An antibody Fv against a mycobacterial LppP/LprE family lipoprotein

Target sequence: MSDAQGPGVEAADAAVAGLESLWGDPDLTWTAGQRGGSGDLTWVLAVIAQGTVSTPEHLLLFHRGVFVGTATEEPRPYTRVTDVTDDVVTVQYRWIIDEEPFAAPAGSGTVRYRVNVDGVTALDPPPWPPEHP

Starting Fv: VH: EVQLVQSGAEVKKPGASVKVSCKASGYTKKFPYFYWVRQAPGQGLEWIGEIDTDDYIANFNEKFKSRATLTVDTSTSTAYLELSSLRSEDTAVYYCARHFTATYWGQGTLVTVSS VL: DIQMTQSPSSLSASVGDRVTITCKASQNIGNYLAWFQQKPGKAPKGLIRSYGKIVSGVPSRFSGSGSGTDFTLTISSLQPEDFATYYCQQDLLYPLTFGQGTKVEIK

Predicted structure:
């Protein structure tokens, strides 16, 4: 009976409730958004209520239904899971590029994460520019 | 260079509907969002809503949600705002904009609502 | 909704003056704040986008500072073409909201 998408509701809600509010602001609290994954690796994307497409999001990762960590230490905007294979999740990130006169730049890159009982390990370097959300 | 060209001015009676178009041209990458903003005469800017061109999900200022419809025709790179049940308070210049930070703006479409 | 309050509502200044315009958010918006310039009869034009980045083609006399709830747009040496109304805008939470505007008049 593993057709259910994502981790169990209670585990997801508990993990989301454990997140520090965005920027320590008690009005910017997390709620569970999209969820998915299969087999041993499931995930929940935590979002800010009324957040825009650019508002930071937190990707929570679960091994066999147990929360083991977030994909990134700090939440990031434009976080999307594109693939889950065995114990690896592939996450696409986007970012605002400095405007060029003739382009509508939107940065894009991916990071793979291994998820197991020991936690979450990034397999690729962050693709976004330093100090840029 | 990105350009957004909007449809021409409209004069409407109260209770009618208006549909404003916004055609994007001059770029090679997909912009994920069209934003819509209006400005009543002598007044500031008011956000109406936005639509994602990838999944066609729209988000609205609650003030407009019951009367506004946002659509996109990706084959022509054209976004549309339809506003129904018009009132005199809806008299404004309607702007479309594109990009996360509303960097590219259309020239504006004046909609006048009068009896 | 996040209210954005600009100060002052209008100001007059001479060419060459340093001009500051402030914008206060009703709650923490991090760096999710942009500045726009609008001249009469024209669409707004982006000046500074979120995280203080100056839009390409905008003169270097424009700068933005602040984070959290208090933000400032500075024009270091006012020029005749800077006569316009300036708006701040937050894009952290729906609905997106603008300040009421600051009209800058050149003496």
């Amino acid at each position: 009976m593993s057709d259910a998408q994502g981790p169990g509701v209670e585990a997801a809600d508990a993990a989301v409730a454990g997140l520090e509010s965005l920027w320590g602001d008690p009005d910017l609290t997390w709620t569970a958004g999209q969820r998915g994954g299969s087999g041993d690796l499931t995930w929940v994307l935590a979002v800010i209520a009324q957040g825009t497409v650019s508002t930071p999001e937190h990707l929570l990762l679960f091994h066999r239904g147990v929360f083991v960590g977030t994909a990134t230490e700090e939440p990031r905007p434009y976080t999307r899971v594109t693939d889950v294979t065995d114990d690896v999740v592939t996450v696409q990130y986007r970012w605002i590029i400095d405007e060029e006169p003739f382009a509508a730049p939107a940065g894009s890159g991916t990071v793979r994460y291994r998820v197991n009982v020991d936690g979450v390990t990034a397999l690729d370097p962050p693709p976004w520019p330093p100090e840029h959300p | 260079e990105v350009q957004l060209v909007q449809s021409g001015a409209e004069v409407k009676k109260p209770g009618a509907s208006v549909k404003v178009s916004c055609k994007a041209s001059g770029y090679t990458k997909k912009f994920p969002y069209f934003y819509w903003v209006r400005q009543a005469p002598g007044q500031g800017l008011e956000w109406i809503g936005e639509i994602d061109t990838d999944d066609y999900i729209a988000n609205f200022n609650e003030k407009f949600k019951s009367r506004a419809t946002l659509t996109v025709d990706t084959s022509t790179s054209t976004a549309y705002l339809e506003l129904s049940s018009l009132r005199s308070e809806d008299t404004a210049v309607y702007y479309c904009a594109r990009h996360f930070t509303a960097t590219y703006w259309g020239q504006g479409t004046l909609v006048t609502v009068s009896s | 909704d996040i209210q954005m309050t600009q100060s002052p509502s209008s100001l007059s200044a001479s060419v060459g003056d340093r001009v500051t315009i402030t914008c206060k958010a009703s709650q923490n918006i991090g760096n999710y704040l942009a500045w726009f310039q609008q001249k009469p009869g024209k669409a707004p034009k982006g000046l500074i986008r979120s995280y203080g980045k100056i839009v390409s083609g905008v003169p270097s006399r424009f700068s933005g500072s602040g984070s959290g709830t208090d933000f400032t747009l500075t024009i270091s040496s006012l020029q005749p073409e800077d006569f316009a109304t300036y708006y701040c805008q937050q894009d952290l939470l729906y609905p997106l909201t603008f300040g009421q505007g600051t009209k800058v008049e050149i003496k």

The site on this lipoprotein is mostly loops. At the start, the light chain covers target Trp23, Leu28 and much of Gln50 to Pro56, while the heavy chain reaches target Val53, Tyr78 and Ile96. Numbering is sequential along each chain, not by an antibody scheme.

Every structure and every effect on binding here is a computational prediction, not a measurement. Each candidate is built on and compared with the working design, the best so far, which stays unchanged unless swaps are carried forward.

Problem: Is any binding penalty predicted from light-chain Leu92His?

Solution: Yes, a large one. Leu92 lies against target Trp23, Leu28 and Thr55, and its backbone hydrogen-bonds to target Thr52 and Thr55. With histidine, no reliable pose emerges. A polar ring probably suits this greasy patch poorly.

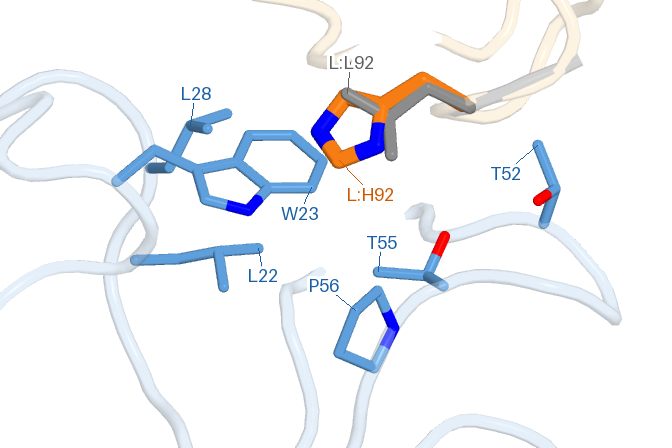
Light-chain Leu92His near target Trp23, Leu28 and Thr55, with the old side chain gray, the new one orange and target residues blue. Throughout, dashed lines are the polar contacts of just the one model drawn; the text follows the consensus of the predictions, so the two can differ.

Problem: Do heavy-chain Tyr33Phe and light-chain Gly30Val/Tyr94Phe leave predicted affinity intact?

Solution: No, it drops. Both phenylalanines keep the tyrosines' contacts, and Val30 settles against target Trp23. Elsewhere, light-chain Arg49 loses its salt bridge to target Asp98. No single swap can be blamed.

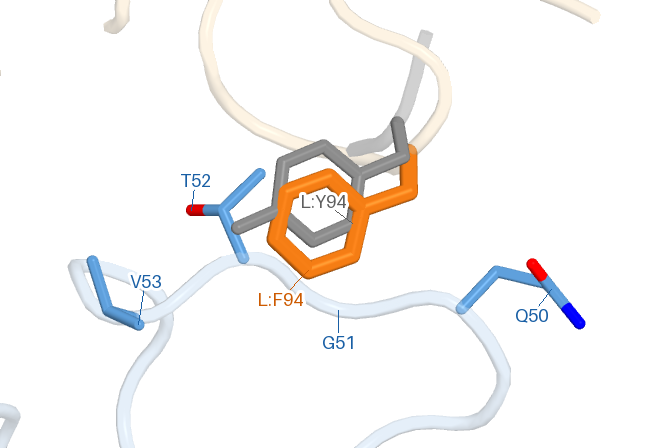
Light-chain Tyr94Phe beside target Gln50, Gly51 and Thr52.

Problem: How would heavy-chain Tyr104Trp and light-chain Ile29Trp/Leu92Thr change the modelled interaction?

Solution: They would weaken it greatly, leaving no dependable pose. Tyr104 only grazes target Glu100, and Ile29 target Trp23. Losing Leu92's packing is a plausible cause, but either bulky tryptophan could also disturb its loop.

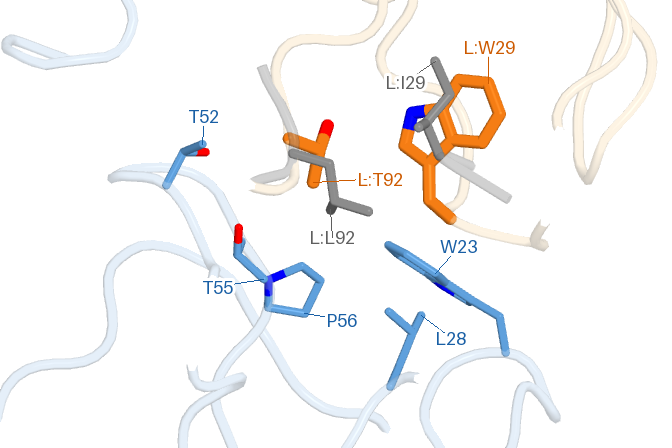
Light-chain Ile29Trp/Leu92Thr near target Trp23, Leu28 and Thr55.

Problem: Is heavy-chain Phe31Tyr expected to undermine the working design?

Solution: No, it keeps pace. Phe31, in CDR-H1, has no steady contact, and tyrosine merely brushes target Glu99 to Pro101. The pose shifts, and light-chain Asp91 and Leu92 lose their backbone bonds to target Thr52 without evident cost.

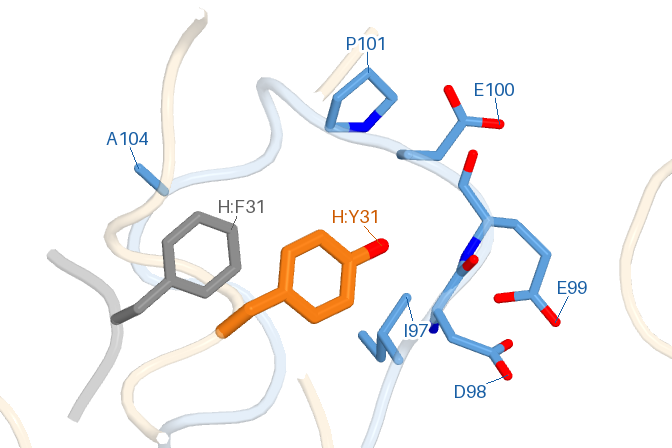
Heavy-chain Phe31Tyr near target Glu99, Glu100 and Pro101.

Problem: Is any binding penalty predicted from light-chain Arg49Gln/Val55Ile/Leu93Arg?

Solution: None, and no bonus either. Gln49 trades the salt bridge to target Asp98 for packing on target Phe102, and Ile55 skims target Glu99. Arg93 keeps leucine's contact with target Gln50 and hydrogen-bonds to the backbone of target Asp27 and Ala49. In the shifted pose, heavy-chain Phe100 leaves target Tyr78 and Ile96, so gains and losses may cancel.

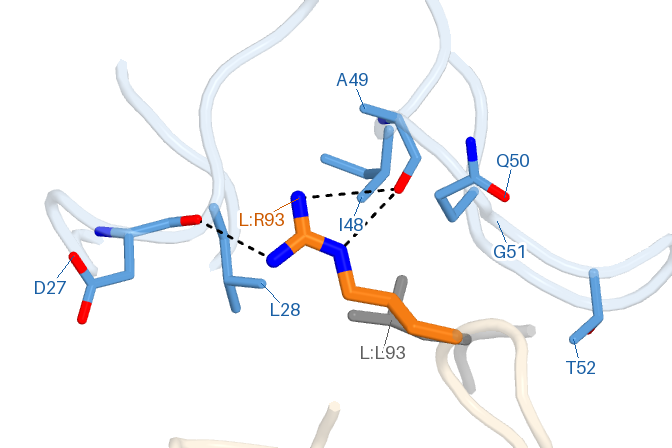
Light-chain Leu93Arg near target Asp27, Ile48, Ala49 and Gln50.

Problem: Do light-chain Val55Asn/Ser56Arg/Leu92Glu leave predicted affinity intact?

Solution: No, it drops sharply, and no trustworthy pose remains. Val55 and Ser56, in CDR-L2, have little or no target contact. Suspicion therefore falls on Glu92, which would put a charge against target Trp23 and Leu28, though it is not tested alone.

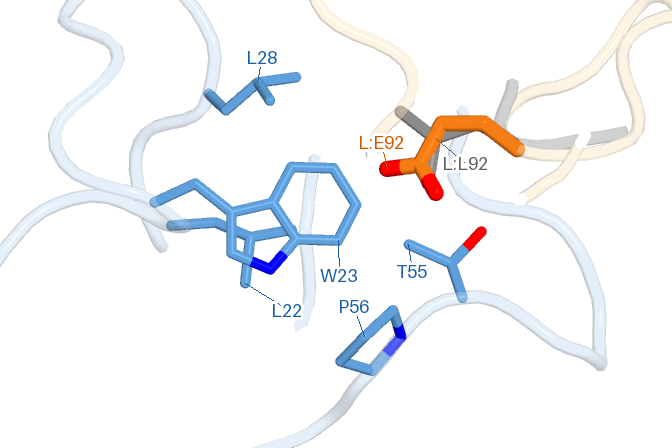
Light-chain Leu92Glu, laid onto the earlier pose, near target Trp23, Leu28 and Thr55.

Problem: How would heavy-chain Thr103Ala change the modelled interaction?

Solution: It likely wouldn't. This CDR-H3 threonine hardly reaches target Glu99, and alanine has no steady contact. The pose shifts, bringing CDR-H1 onto target Ala103 and Ala104 and breaking light-chain Arg49's salt bridge, which thus looks dispensable.

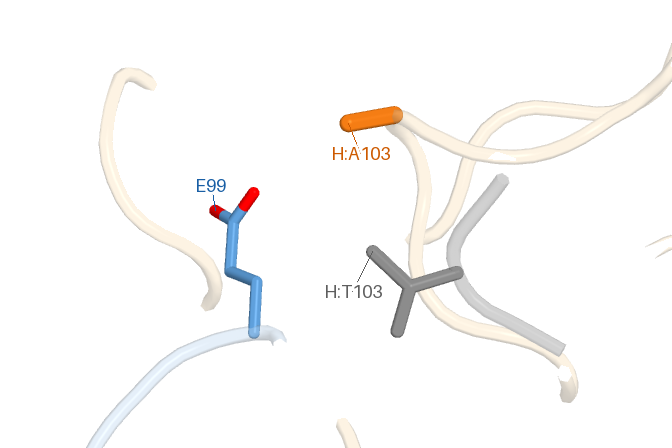
Heavy-chain Thr103Ala near target Glu99, with the old binder laid onto the new pose.

Problem: Is heavy-chain His99Gly expected to undermine the working design?

Solution: No, it builds on it, and the swap is carried forward. His99 has no steady contact, and glycine only grazes target Ala103. Light-chain Leu93 gains packing on target Leu28, while light-chain Arg49 stops packing on target Asp98. These contacts hardly explain the gain; glycine may let CDR-H3 settle more comfortably.

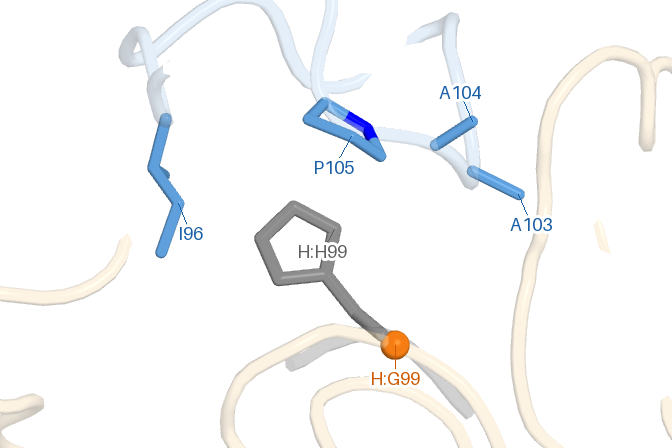
Heavy-chain His99Gly near target Ile96, Ala103 and Ala104.

Problem: Is any binding penalty predicted from heavy-chain Phe100Asp/Ala102Met and light-chain Gly30His?

Solution: None; they bring a bonus, and all are carried forward. Where Gly30 scarcely meets target Trp23, histidine packs against it and hydrogen-bonds to target Asp25, suiting a spot that is both aromatic and acidic. Asp100 keeps phenylalanine's contact with target Ile96, and position 102 still has no steady contact. The pose shifts: heavy-chain Pro32 packs on target Arg94 and heavy-chain Asp54 forms a salt bridge with it, while the light chain loses packing on target Thr55 and Pro56. The credit cannot be divided among the swaps.

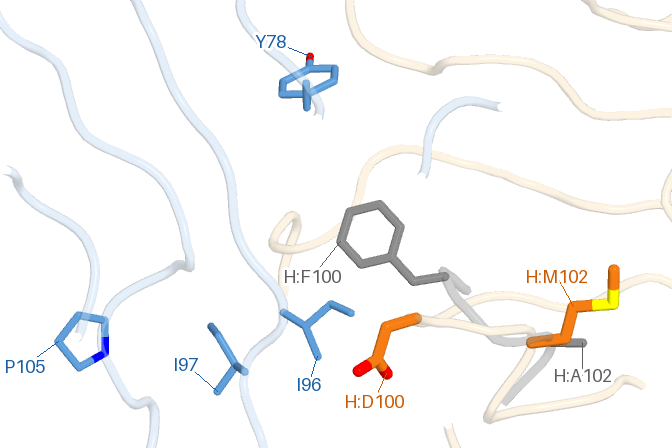
Heavy-chain Phe100Asp/Ala102Met near target Tyr78, Ile96 and Ile97.

Problem: Do heavy-chain Pro32Tyr and light-chain Leu92Ser/Leu93Val leave predicted affinity intact?

Solution: No, it falls steeply. Tyr32 still rests on target Arg94, but in a shifted pose Ser92 loses target Trp23, Leu28 and the backbone bond to Thr52. Val93 also loses target Leu28. The shorter side chains probably leave this hydrophobic patch uncovered.

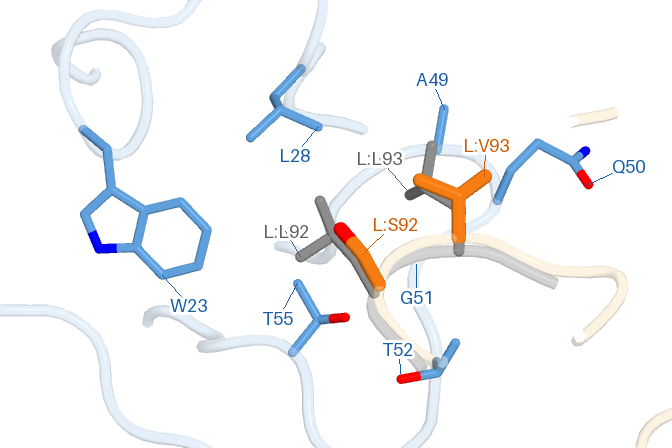
Light-chain Leu92Ser/Leu93Val near target Trp23, Leu28 and Gln50.

Problem: How would heavy-chain Tyr33His and light-chain Leu92Phe/Tyr94Arg change the modelled interaction?

Solution: They would weaken it. His33 keeps target Val53 but loses Tyr78. Phe92 still covers target Trp23 and Leu28 but loses the backbone bond to Thr52. Arg94 of the light chain trades packing on target Gly51 for a hydrogen bond to its backbone. Keeping position 92 hydrophobic may explain why this setback is milder than with polar replacements, though the other swaps cloud the comparison.

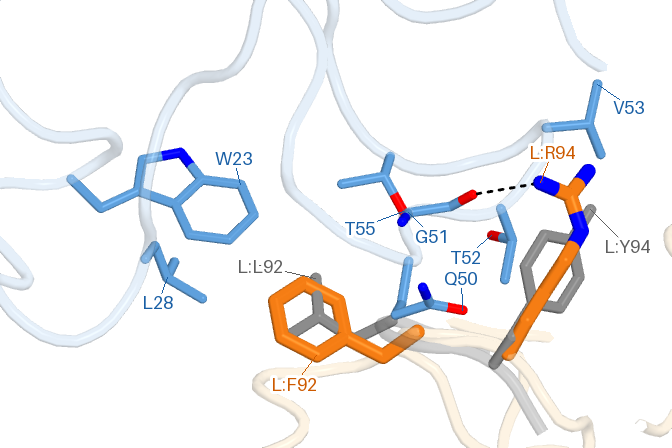
Light-chain Leu92Phe/Tyr94Arg near target Trp23, Leu28, Gly51 and Thr52.

Problem: Are heavy-chain Asn59Val and light-chain Gln27Glu/Asn28Arg expected to undermine the working design?

Solution: No, they keep pace. Val59 and Glu27 give up faint contacts with target Val53 and Asp27, respectively. Arg28 forms salt bridges with target Asp25 and Asp27, where asparagine only brushes Asp25. Such bridges may add little if water competes for the charges.

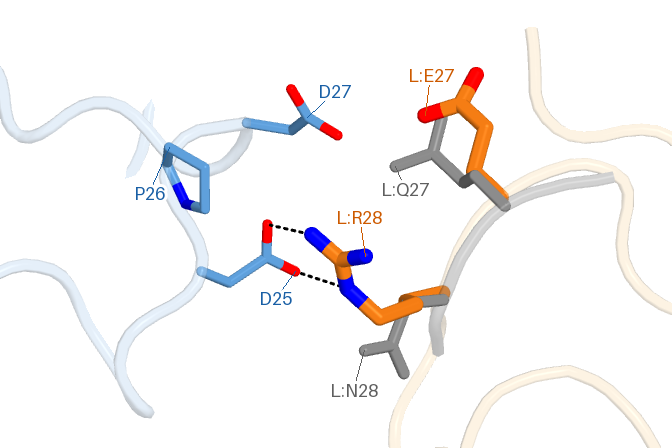
Light-chain Gln27Glu/Asn28Arg near target Asp25 and Asp27.

Problem: Is any binding penalty predicted from heavy-chain Asp100Lys?

Solution: None, nor any bonus. Lysine keeps the contact with target Ile96 and adds packing and a hydrogen bond to target Tyr78, while light-chain Lys53 loses its salt bridge to target Asp98. Position 100 seems to accept either charge.

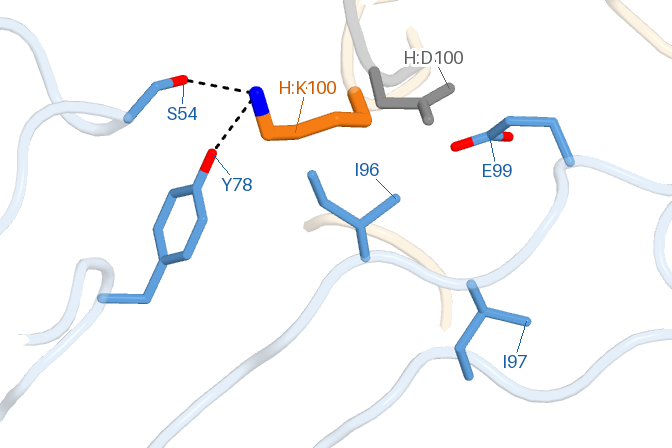
Heavy-chain Asp100Lys near target Tyr78 and Ile96.

Problem: Does heavy-chain Pro32Arg leave predicted affinity intact?

Solution: Yes, it holds. Arginine packs on target Arg94 as proline does, but brings its positive charge close to that residue and target Arg80. The contacts do not explain why repulsion takes no evident toll.

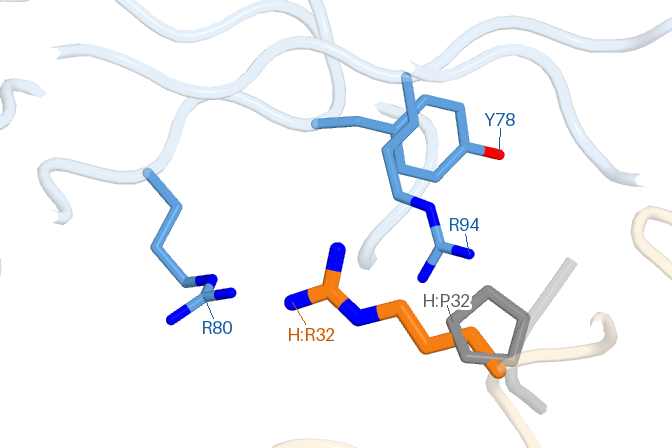
Heavy-chain Pro32Arg near target Arg80 and Arg94.

Problem: How would light-chain His30Leu/Tyr32His/Asp91Phe change the modelled interaction?

Solution: They would weaken it greatly. Leu30 keeps target Trp23 but cannot hydrogen-bond to Asp25. His32 bonds to target Ser54 but loses tyrosine's packing on Trp23. Phe91 gives up aspartate's bond to target Ser54 and meets target Phe102. The pose shifts, pulling the heavy chain off target Val53 and Arg94. These light-chain positions may together help orient the whole Fv.

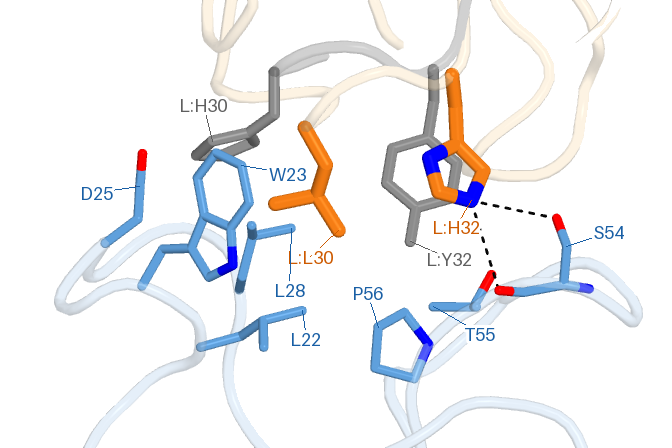
Light-chain His30Leu/Tyr32His near target Trp23, Asp25 and Ser54.

Problem: Is heavy-chain Tyr27Asn expected to undermine the working design?

Solution: No, it keeps pace. Neither residue makes steady target contact from this CDR-H1 position, which probably explains the tolerance. Light-chain Tyr51 gains packing on target Ile96 without evident benefit.

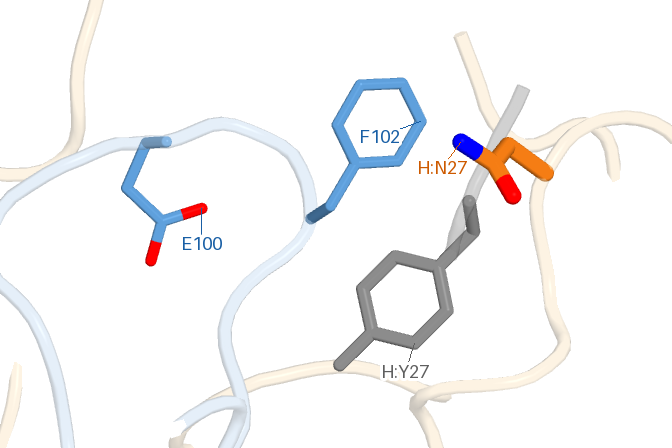
Heavy-chain Tyr27Asn with target Glu100 and Phe102.

The best design overall carries heavy-chain His99Gly/Phe100Asp/Ala102Met and light-chain Gly30His. It is predicted to bind far better than the start, with a confidently modelled interface.

Final Fv: VH: EVQLVQSGAEVKKPGASVKVSCKASGYTKKFPYFYWVRQAPGQGLEWIGEIDTDDYIANFNEKFKSRATLTVDTSTSTAYLELSSLRSEDTAVYYCARGDTMTYWGQGTLVTVSS VL: DIQMTQSPSSLSASVGDRVTITCKASQNIHNYLAWFQQKPGKAPKGLIRSYGKIVSGVPSRFSGSGSGTDFTLTISSLQPEDFATYYCQQDLLYPLTFGQGTKVEIK

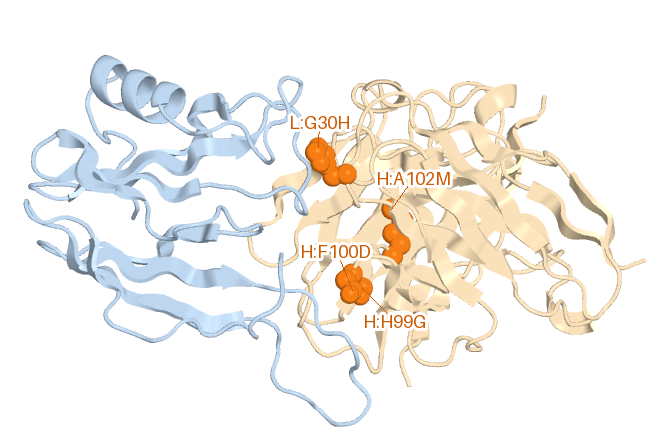
The final complex, with the target pale blue, the binder pale orange and side chains that differ from the start as orange spheres.

The predictions favor a light chain that covers target Trp23 and Leu28 and follows target Gln50 to Thr55 with backbone hydrogen bonds from CDR-L3. Leucine at light-chain 92 is the clearest preference, since every candidate replacing it fares worse. Evidence from combined swaps also supports light-chain His30 and Tyr32 against target Trp23, Asp91 bonding to target Ser54, and Tyr94 over target Gly51 and Thr52.

On the heavy chain, they favor glycine at 99, and the best design has Tyr33 on target Val53 and Tyr78 and Asp54 paired with target Arg94. Heavy-chain positions 27, 32 and 100 tolerate very different side chains, and added salt bridges are no guarantee of a gain. Above all, the predictions argue against polar or charged residues at light-chain 92 and against stripping the packing around target Trp23 and Leu28.